The target is an acid phosphatase from a flowering plant (Mesangiospermae).

Target sequence: MDSGAWLLFLVVVAVSTSGHIHSEAILRLPSESEEISRDYCDSWMLAVETNNAGTWNRVPASCVDFVAEYITGDRYRRDCDVIRNLSAAFAKSVGLAGDGRDAWVFDVDETLLSNVPYYQGVGFGSEIFNETSFDNWVDLAAAPALPAILSLYNELKELGFKIFFLTGRSEFQRNATETNLLLSGYRDWERLILRGSSDQGKPATTYKSEKRAELENEGYRIHGNSGDQWSDLWGYAVSARSFKLPNPMYYIP

Starting minibinder: DDEKIIEKGLKLALIIAEKNGDSNKIAFWLMYYLRMYTDLSEEEIKEIVYRFIEFVKEERKKKQ

Predicted structure:
């Protein structure tokens, strides 16, 4: 039995029934050291999101429970809602030319689609990334949309933006990715851009910059770019505004 | 409307259940979906997930 769903269920049940656990033994109260560790993890997540943690490939062991609680809870939902609303306010301020060349670019993973159900099974970022395991998850086409971003996507389309999806997923994953996007509620995007064979091995910053430059060479003006990684947003051919979604589970240079 | 969101979530979870036999992963998927898309209480979510997993188990028995 997968322990991740049962762990959350058991935690809720244990809280509900803790009144039956009487005066067993006087336990040492670790609450101050737990508060200090939790304060550290809160600050660590801020450092990640402000791009101050450097290159990292695992959530610190002492922060796994903090990250799991964040990414499965109301804080993450609200943080995404705030970014969605700020993105929409900027989008409404853009004077569209009416020539079909005003564009917005979205990353896919942890932007349009959530891989939290996958990461729950592999420690919420505490384990080294396994590409084969992740590819099997991708093939299920089962990632749910981020609700805030689906809402933003639909508003951008109503405003008249041409919307491009730019992902580090490979061309071999096109069918599964398109199926997943459609099942999650996305419709009528302008183009889905994936890594081709010539893109393999490139740093994400380089790959994403090259593809944005290709869009600019086609005559598009990229007003907004939504992504969970700074490598989605920085480099060259950068959008007028960047909108960073939180992701403390993993880092992509 | 929460009812429409729940119905969509159950339909998606059923598609996933037909591709993947691991009931714990399906339960987590549905719990996460409901938590992120609705304002249901944790008790309401647990009840929906429990009933869904029991439904999937009964459907699998019929196929065998």
């Amino acid at each position: 039995m997968d322990s991740g769903a049962w762990l959350l269920f058991l935690v809720v049940v244990a809280v509900s029934t803790s009144g039956h656990i009487h005066s067993e033994a006087i336990l040492r109260l670790p609450s101050e050291s737990e508060e200090i560790s939790r304060d550290y993890c809160d600050s660590w997540m801020l450092a990640v999101e402000t791009n101050n943690a450097g290159t990292w490939n695992r959530v610190p062991a002492s922060c796994v429970d903090f990250v799991a609680e964040y990414i499965t809870g109301d804080r993450y939902r609200r943080d995404c809602d705030v970014i969605r609303n700020l993105s929409a306010a900027f989008a409404k301020s853009v004077g569209l030319a009416g020539d079909g060349r005003d564009a917005w670019v979205f990353d896919v993973d942890e932007t349009l689609l959530s891989n939290v159900p996958y990461y729950q099974g592999v420690g919420f970022g505490s384990e080294i990334f396994n590409e084969t395991s992740f590819d099997n998850w991708v093939d299920l086409a089962a990632a749910p949309a981020l609700p805030a971003i689906l809402s933003l996507y639909n508003e951008l389309k109503e405003l008249g933006f041409k919307i491009f999806f730019l992902t580090g997923r490979s061309e071999f994953q096109r069918n599964a990715t398109e199926t997943n996007l459609l099942l999650s509620g996305y419709r009528d995007w302008e183009r889905l851009i994936l890594r081709g064979s010539s893109d393999q091995g490139k740093p994400a910053t380089t790959y994403k910059s090259e593809k944005r430059a290709e869009l600019e060479n086609e005559g598009y003006r990229i007003h907004g770019n939504s992504g969970d990684q700074w490598s989605d947003l920085w480099g060259y051919a950068v959008s007028a505004r960047s909108f960073k979604l939180p992701n403390p589970m993993y880092y992509i240079p | 409307d929460d009812e429409k969101i729940i119905e969509k979530g159950l339909k998606l979870a059923l598609i996933i259940a037909e591709k993947n036999g691991d009931s714990n992963k399906i339960a987590f998927w549905l719990m996460y979906y409901l938590r992120m898309y609705t304002d249901l209480s944790e008790e309401e979510i647990k009840e929906i997930v429990y009933r869904f997993i029991e439904f999937v188990k009964e459907e699998r028995k019929k196929k065998q």

Every structure and effect described here is computed, with each design judged at its predicted interface rather than measured.

## Position 16, leucine

We begin with leucine in place of Ile16, in the binder's first helix, and it is predicted to strengthen binding. Isoleucine rested against the target's Ala142, whereas leucine only grazes Ala142 and Leu140. But the binder shifts, and its Lys19 and Tyr32 gain packing against the target's Leu140 and Ser114, respectively. The benefit may lie in that resettling. This mutant becomes the incumbent.

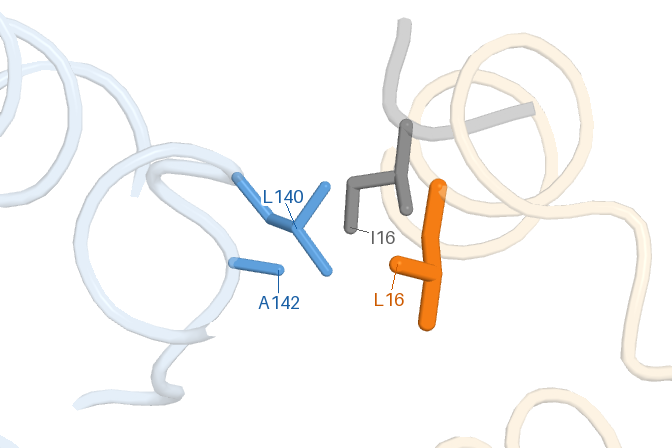
Leucine (new, orange) in place of Ile16 (old, gray), beside the target's Leu140 and Ala142 (blue). In every panel, a dashed line is a polar contact in that particular model; the text goes by what most predictions agree on, which may be fewer bonds.

## Position 23, asparagine

Asparagine in place of Ser23, in the second helix, leaves the ranking about level. Neither residue keeps a steady hold on the target. The binder moves and its third helix picks up contacts, to no net benefit, so serine stays.

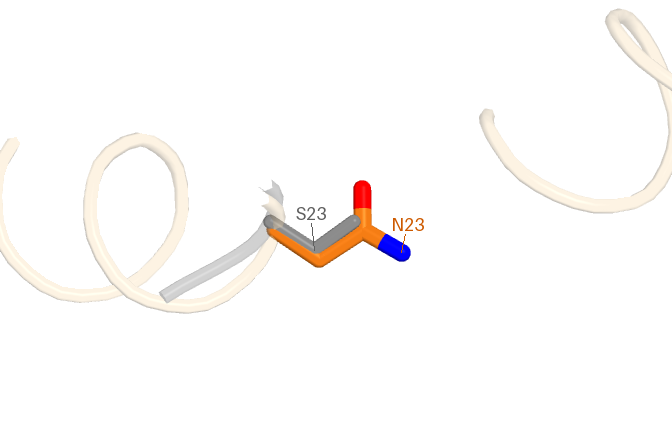
Asparagine in place of Ser23, with the old binder laid onto the new pose and no target residue close enough to draw.

## Position 19, glutamine

With glutamine in place of Lys19, in the first helix, the modelled interaction gets weaker. Lysine lay along the target's Leu140 and hydrogen-bonded to its backbone. Glutamine, in a shifted pose, hardly reaches that residue, probably because it is shorter. We keep lysine.

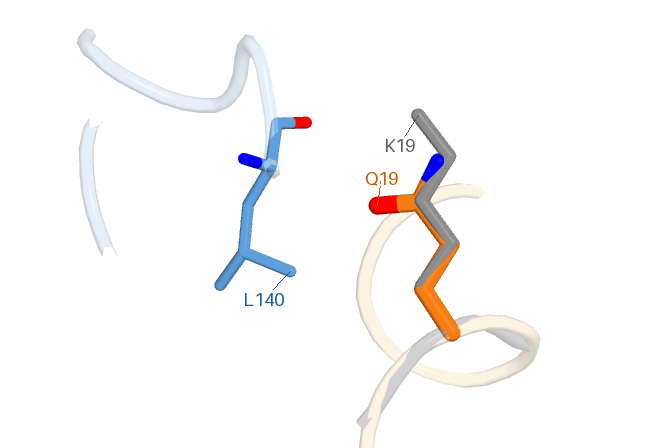
Glutamine in place of Lys19 near the target's Leu140, with the old binder laid onto the new pose.

## Position 16, phenylalanine

Phenylalanine in place of Leu16 ranks about the same as the incumbent. The pose shifts, and the ring settles against the target's Trp137, Leu140 and Ala142, where leucine made only glancing contact. More contact evidently need not mean a better design, and leucine remains.

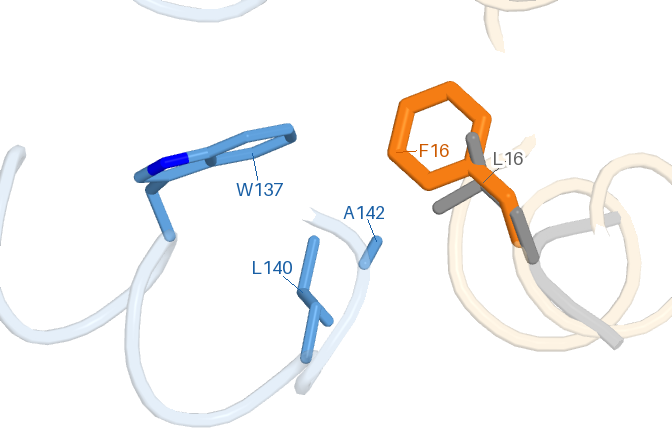
Phenylalanine in place of Leu16, with the target's Trp137, Leu140 and Ala142.

## Position 54, glutamine

Next comes glutamine in place of Glu54, in the third helix, and predicted binding is essentially unchanged. Neither side chain engages the target consistently, so the charge seems to matter little. The incumbent stands.

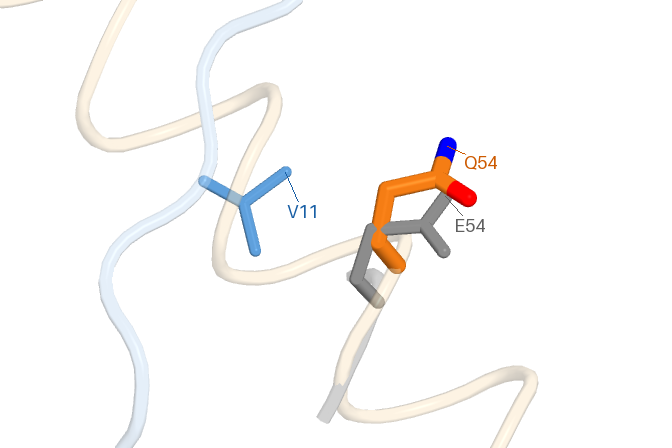
Glutamine in place of Glu54, with the target's Val11.

## Position 35, alanine

The modelled interface deteriorates sharply with alanine in place of Arg35, in the second helix. Arginine hydrogen-bonded to the backbone of the target's Thr72, while its own backbone bonded to the target's Arg77. A methyl group cannot supply the bond to Thr72, which may explain the loss, though the mutant cannot be placed reliably on the target. Arginine stays.

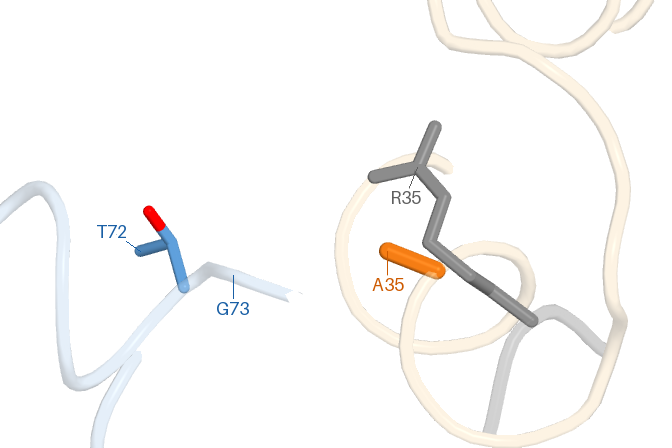
Alanine in place of Arg35, with the target's Thr72 and Gly73.

## Position 33, arginine

Arginine in place of Tyr33, also in the second helix, ranks far lower and leaves the binding pose uncertain. Tyrosine only brushed the target's Pro144, so its contacts don't explain the drop. Perhaps the ring supports the binder's own fold. We retain it.

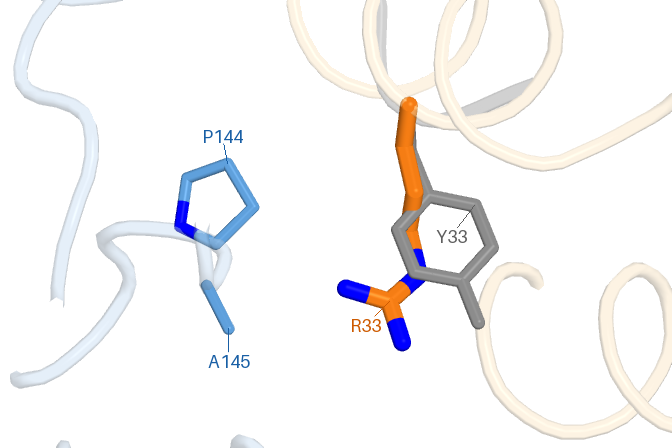
Arginine in place of Tyr33, laid onto the earlier pose beside the target's Pro144 and Ala145.

## Position 16, aspartate

Aspartate in place of Leu16 is predicted to weaken binding greatly. The binder shifts, and aspartate sits against the target's Ala142, which leucine had skimmed along with Leu140. Since all the nonpolar residues tried here fare better, the likely cost is a charge stranded against a greasy surface. Leucine is kept.

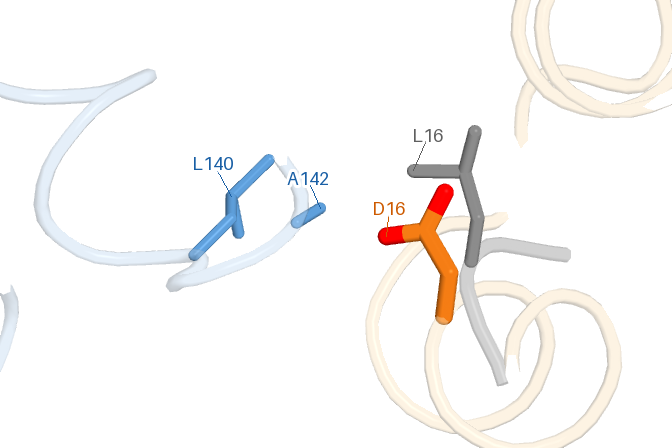
Aspartate in place of Leu16, with the target's Leu140 and Ala142.

## Position 25, leucine

With leucine in place of Lys25, in the second helix, the modelled interface improves. Lysine had no lasting partner, but leucine nestles against the target's Pro117 and Trp137, whose rings plausibly suit a nonpolar neighbour. The pose also adjusts, bringing the binder's Phe28 against the target's Phe124. This mutant, which also carries Leu16, is now the incumbent.

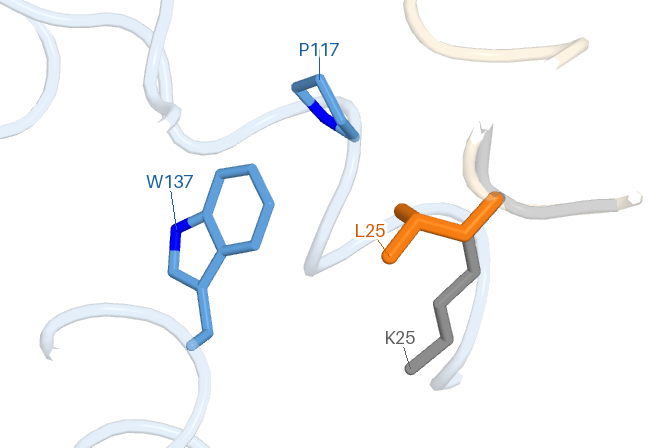
Leucine in place of Lys25 by the target's Pro117 and Trp137, with the old binder laid onto the new pose.

## Position 38, asparagine

Asparagine in place of Thr38, in the loop after the second helix, ranks lower. Threonine's backbone hydrogen-bonded to the target's Arg77. That bond disappears, and the binder's Met36 loses the target's Thr72 and Gly73, although its Leu16 gains contact with the target's Leu140. Asparagine may favor a different loop shape, and we leave it behind.

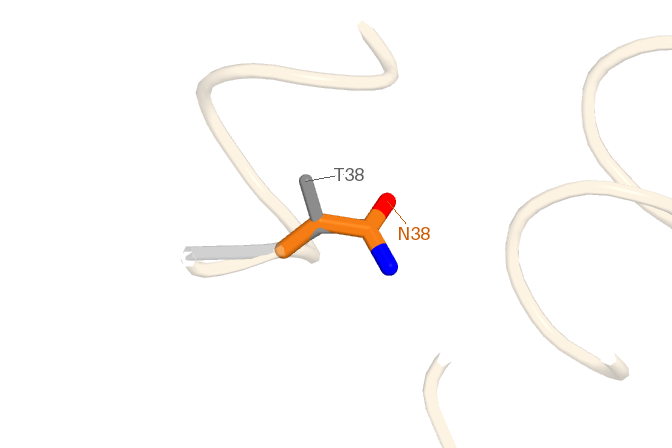
Asparagine in place of Thr38, with the old binder laid onto the new pose and no target residue within drawing range.

## Position 29, phenylalanine

The modelled interaction gets much weaker with phenylalanine in place of Trp29, in the second helix, and no dependable pose emerges. Tryptophan pressed against the target's Pro117 and Pro144 and hydrogen-bonded to the backbone of Ala142. Phenylalanine is smaller and lacks the ring NH, and either difference could be responsible. Tryptophan stays.

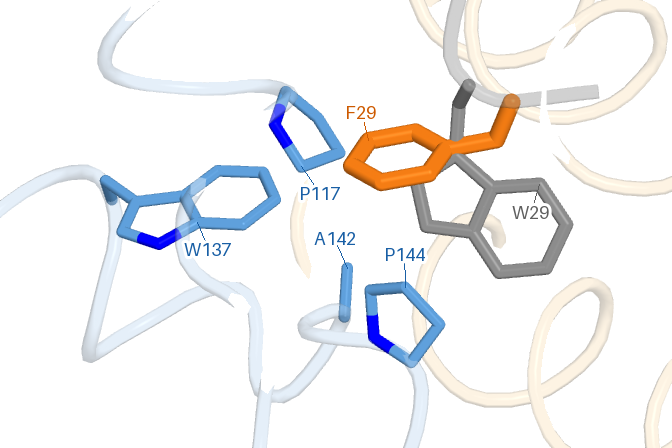
Phenylalanine in place of Trp29, laid onto the earlier pose among the target's Pro117, Trp137, Ala142 and Pro144.

## Position 38, serine

Serine in place of Thr38 makes little difference to predicted binding. Unlike asparagine, it preserves the backbone bond to the target's Arg77. This suggests that a small hydroxyl side chain holds the loop in shape and that threonine's methyl is dispensable. The incumbent keeps threonine.

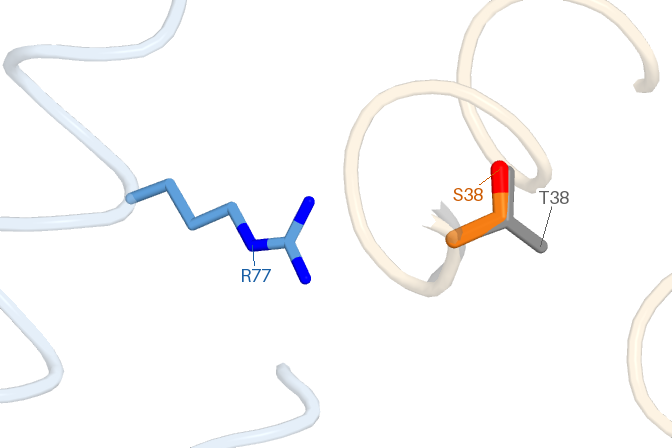
Serine in place of Thr38, with the target's Arg77.

## Position 47, aspartate

With aspartate in place of Glu47, in the third helix, the ranking hardly moves. Glutamate had no regular contact, while aspartate meets the target's Ile21. Meanwhile the binder's Met36 loses touch with the target's Thr72. These changes may offset each other, and the substitution is not adopted.

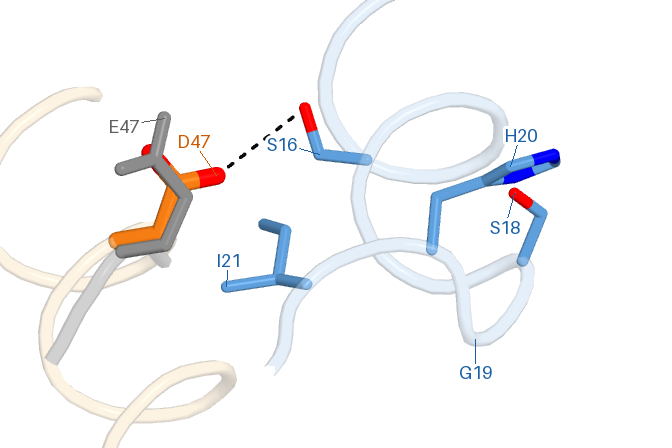
Aspartate in place of Glu47, with the target's Ser16, Ser18, Gly19, His20 and Ile21.

## Position 48, valine

The modelled interface holds steady with valine in place of Ile48, in the third helix. Both lean on the target's Val13, so the smaller nonpolar side chain appears sufficient. With nothing gained, isoleucine remains.

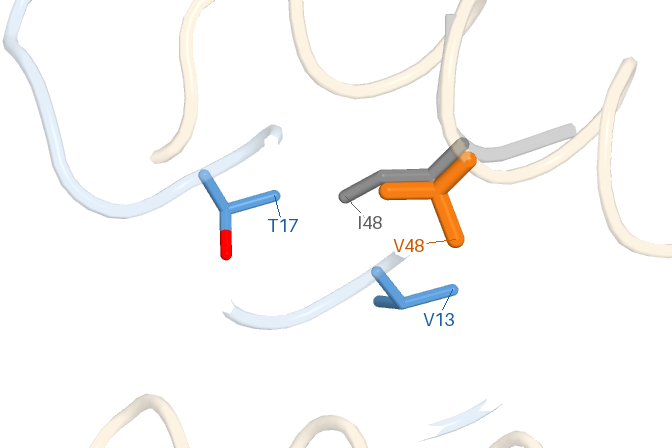
Valine in place of Ile48, with the target's Val13 and Thr17.

## Position 7, isoleucine

Isoleucine in place of Glu7, in the first helix, ranks roughly level with the incumbent. Glutamate touched the target's Leu10, but isoleucine, though nonpolar, finds no stable partner. The binder's Met36 also trades the target's Thr72 and Gly73 for Pro144. We keep glutamate.

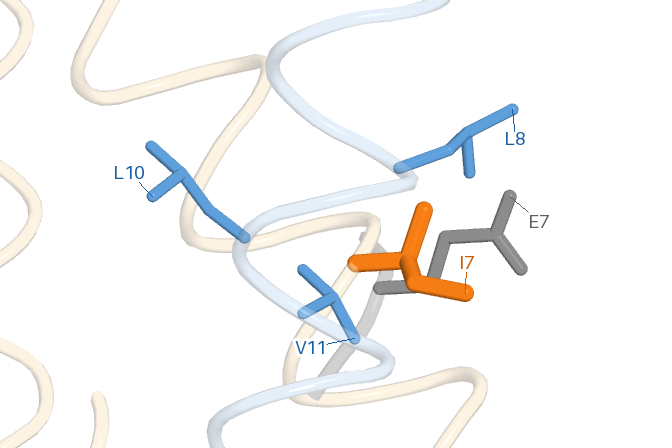
Isoleucine in place of Glu7, with the target's Leu8, Leu10 and Val11.

## What this target wants

The best design overall carries leucine in place of both Ile16 and Lys25. It ranks far higher than the start, and its interface is predicted with confidence.

Final sequence: DDEKIIEKGLKLALILAEKNGDSNLIAFWLMYYLRMYTDLSEEEIKEIVYRFIEFVKEERKKKQ

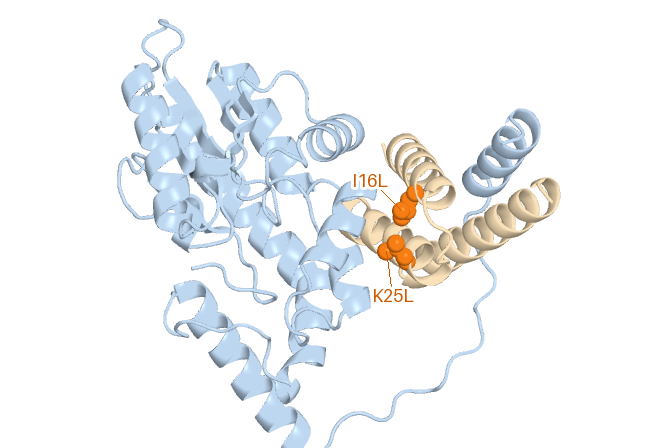
The whole final complex, with the target pale blue, the binder pale orange and the changed side chains as orange spheres.

The predictions favor an interface centred on the binder's second helix, where Leu25, Phe28, Trp29 and Tyr32 cover the target's largely nonpolar surface around Pro117 and Pro144. They favor a nonpolar side chain at 25, tryptophan's broad, hydrogen-bonding ring at 29, and leucine or phenylalanine at 16.

Around that patch, they favor long hydrogen-bond donors, Lys19 and Arg35, reaching the target's backbone. Threonine or serine at 38 preserves a backbone bond to the target's Arg77, which also forms a salt bridge with the binder's Asp39. The first and third helices add mostly nonpolar contacts with the target's N-terminal segment, though the substitutions tried at 7, 47, 48 and 54 make little difference.

The changes to avoid, on these predictions, are aspartate at 16, arginine at 33, asparagine at 38, and smaller side chains at 19, 29 or 35.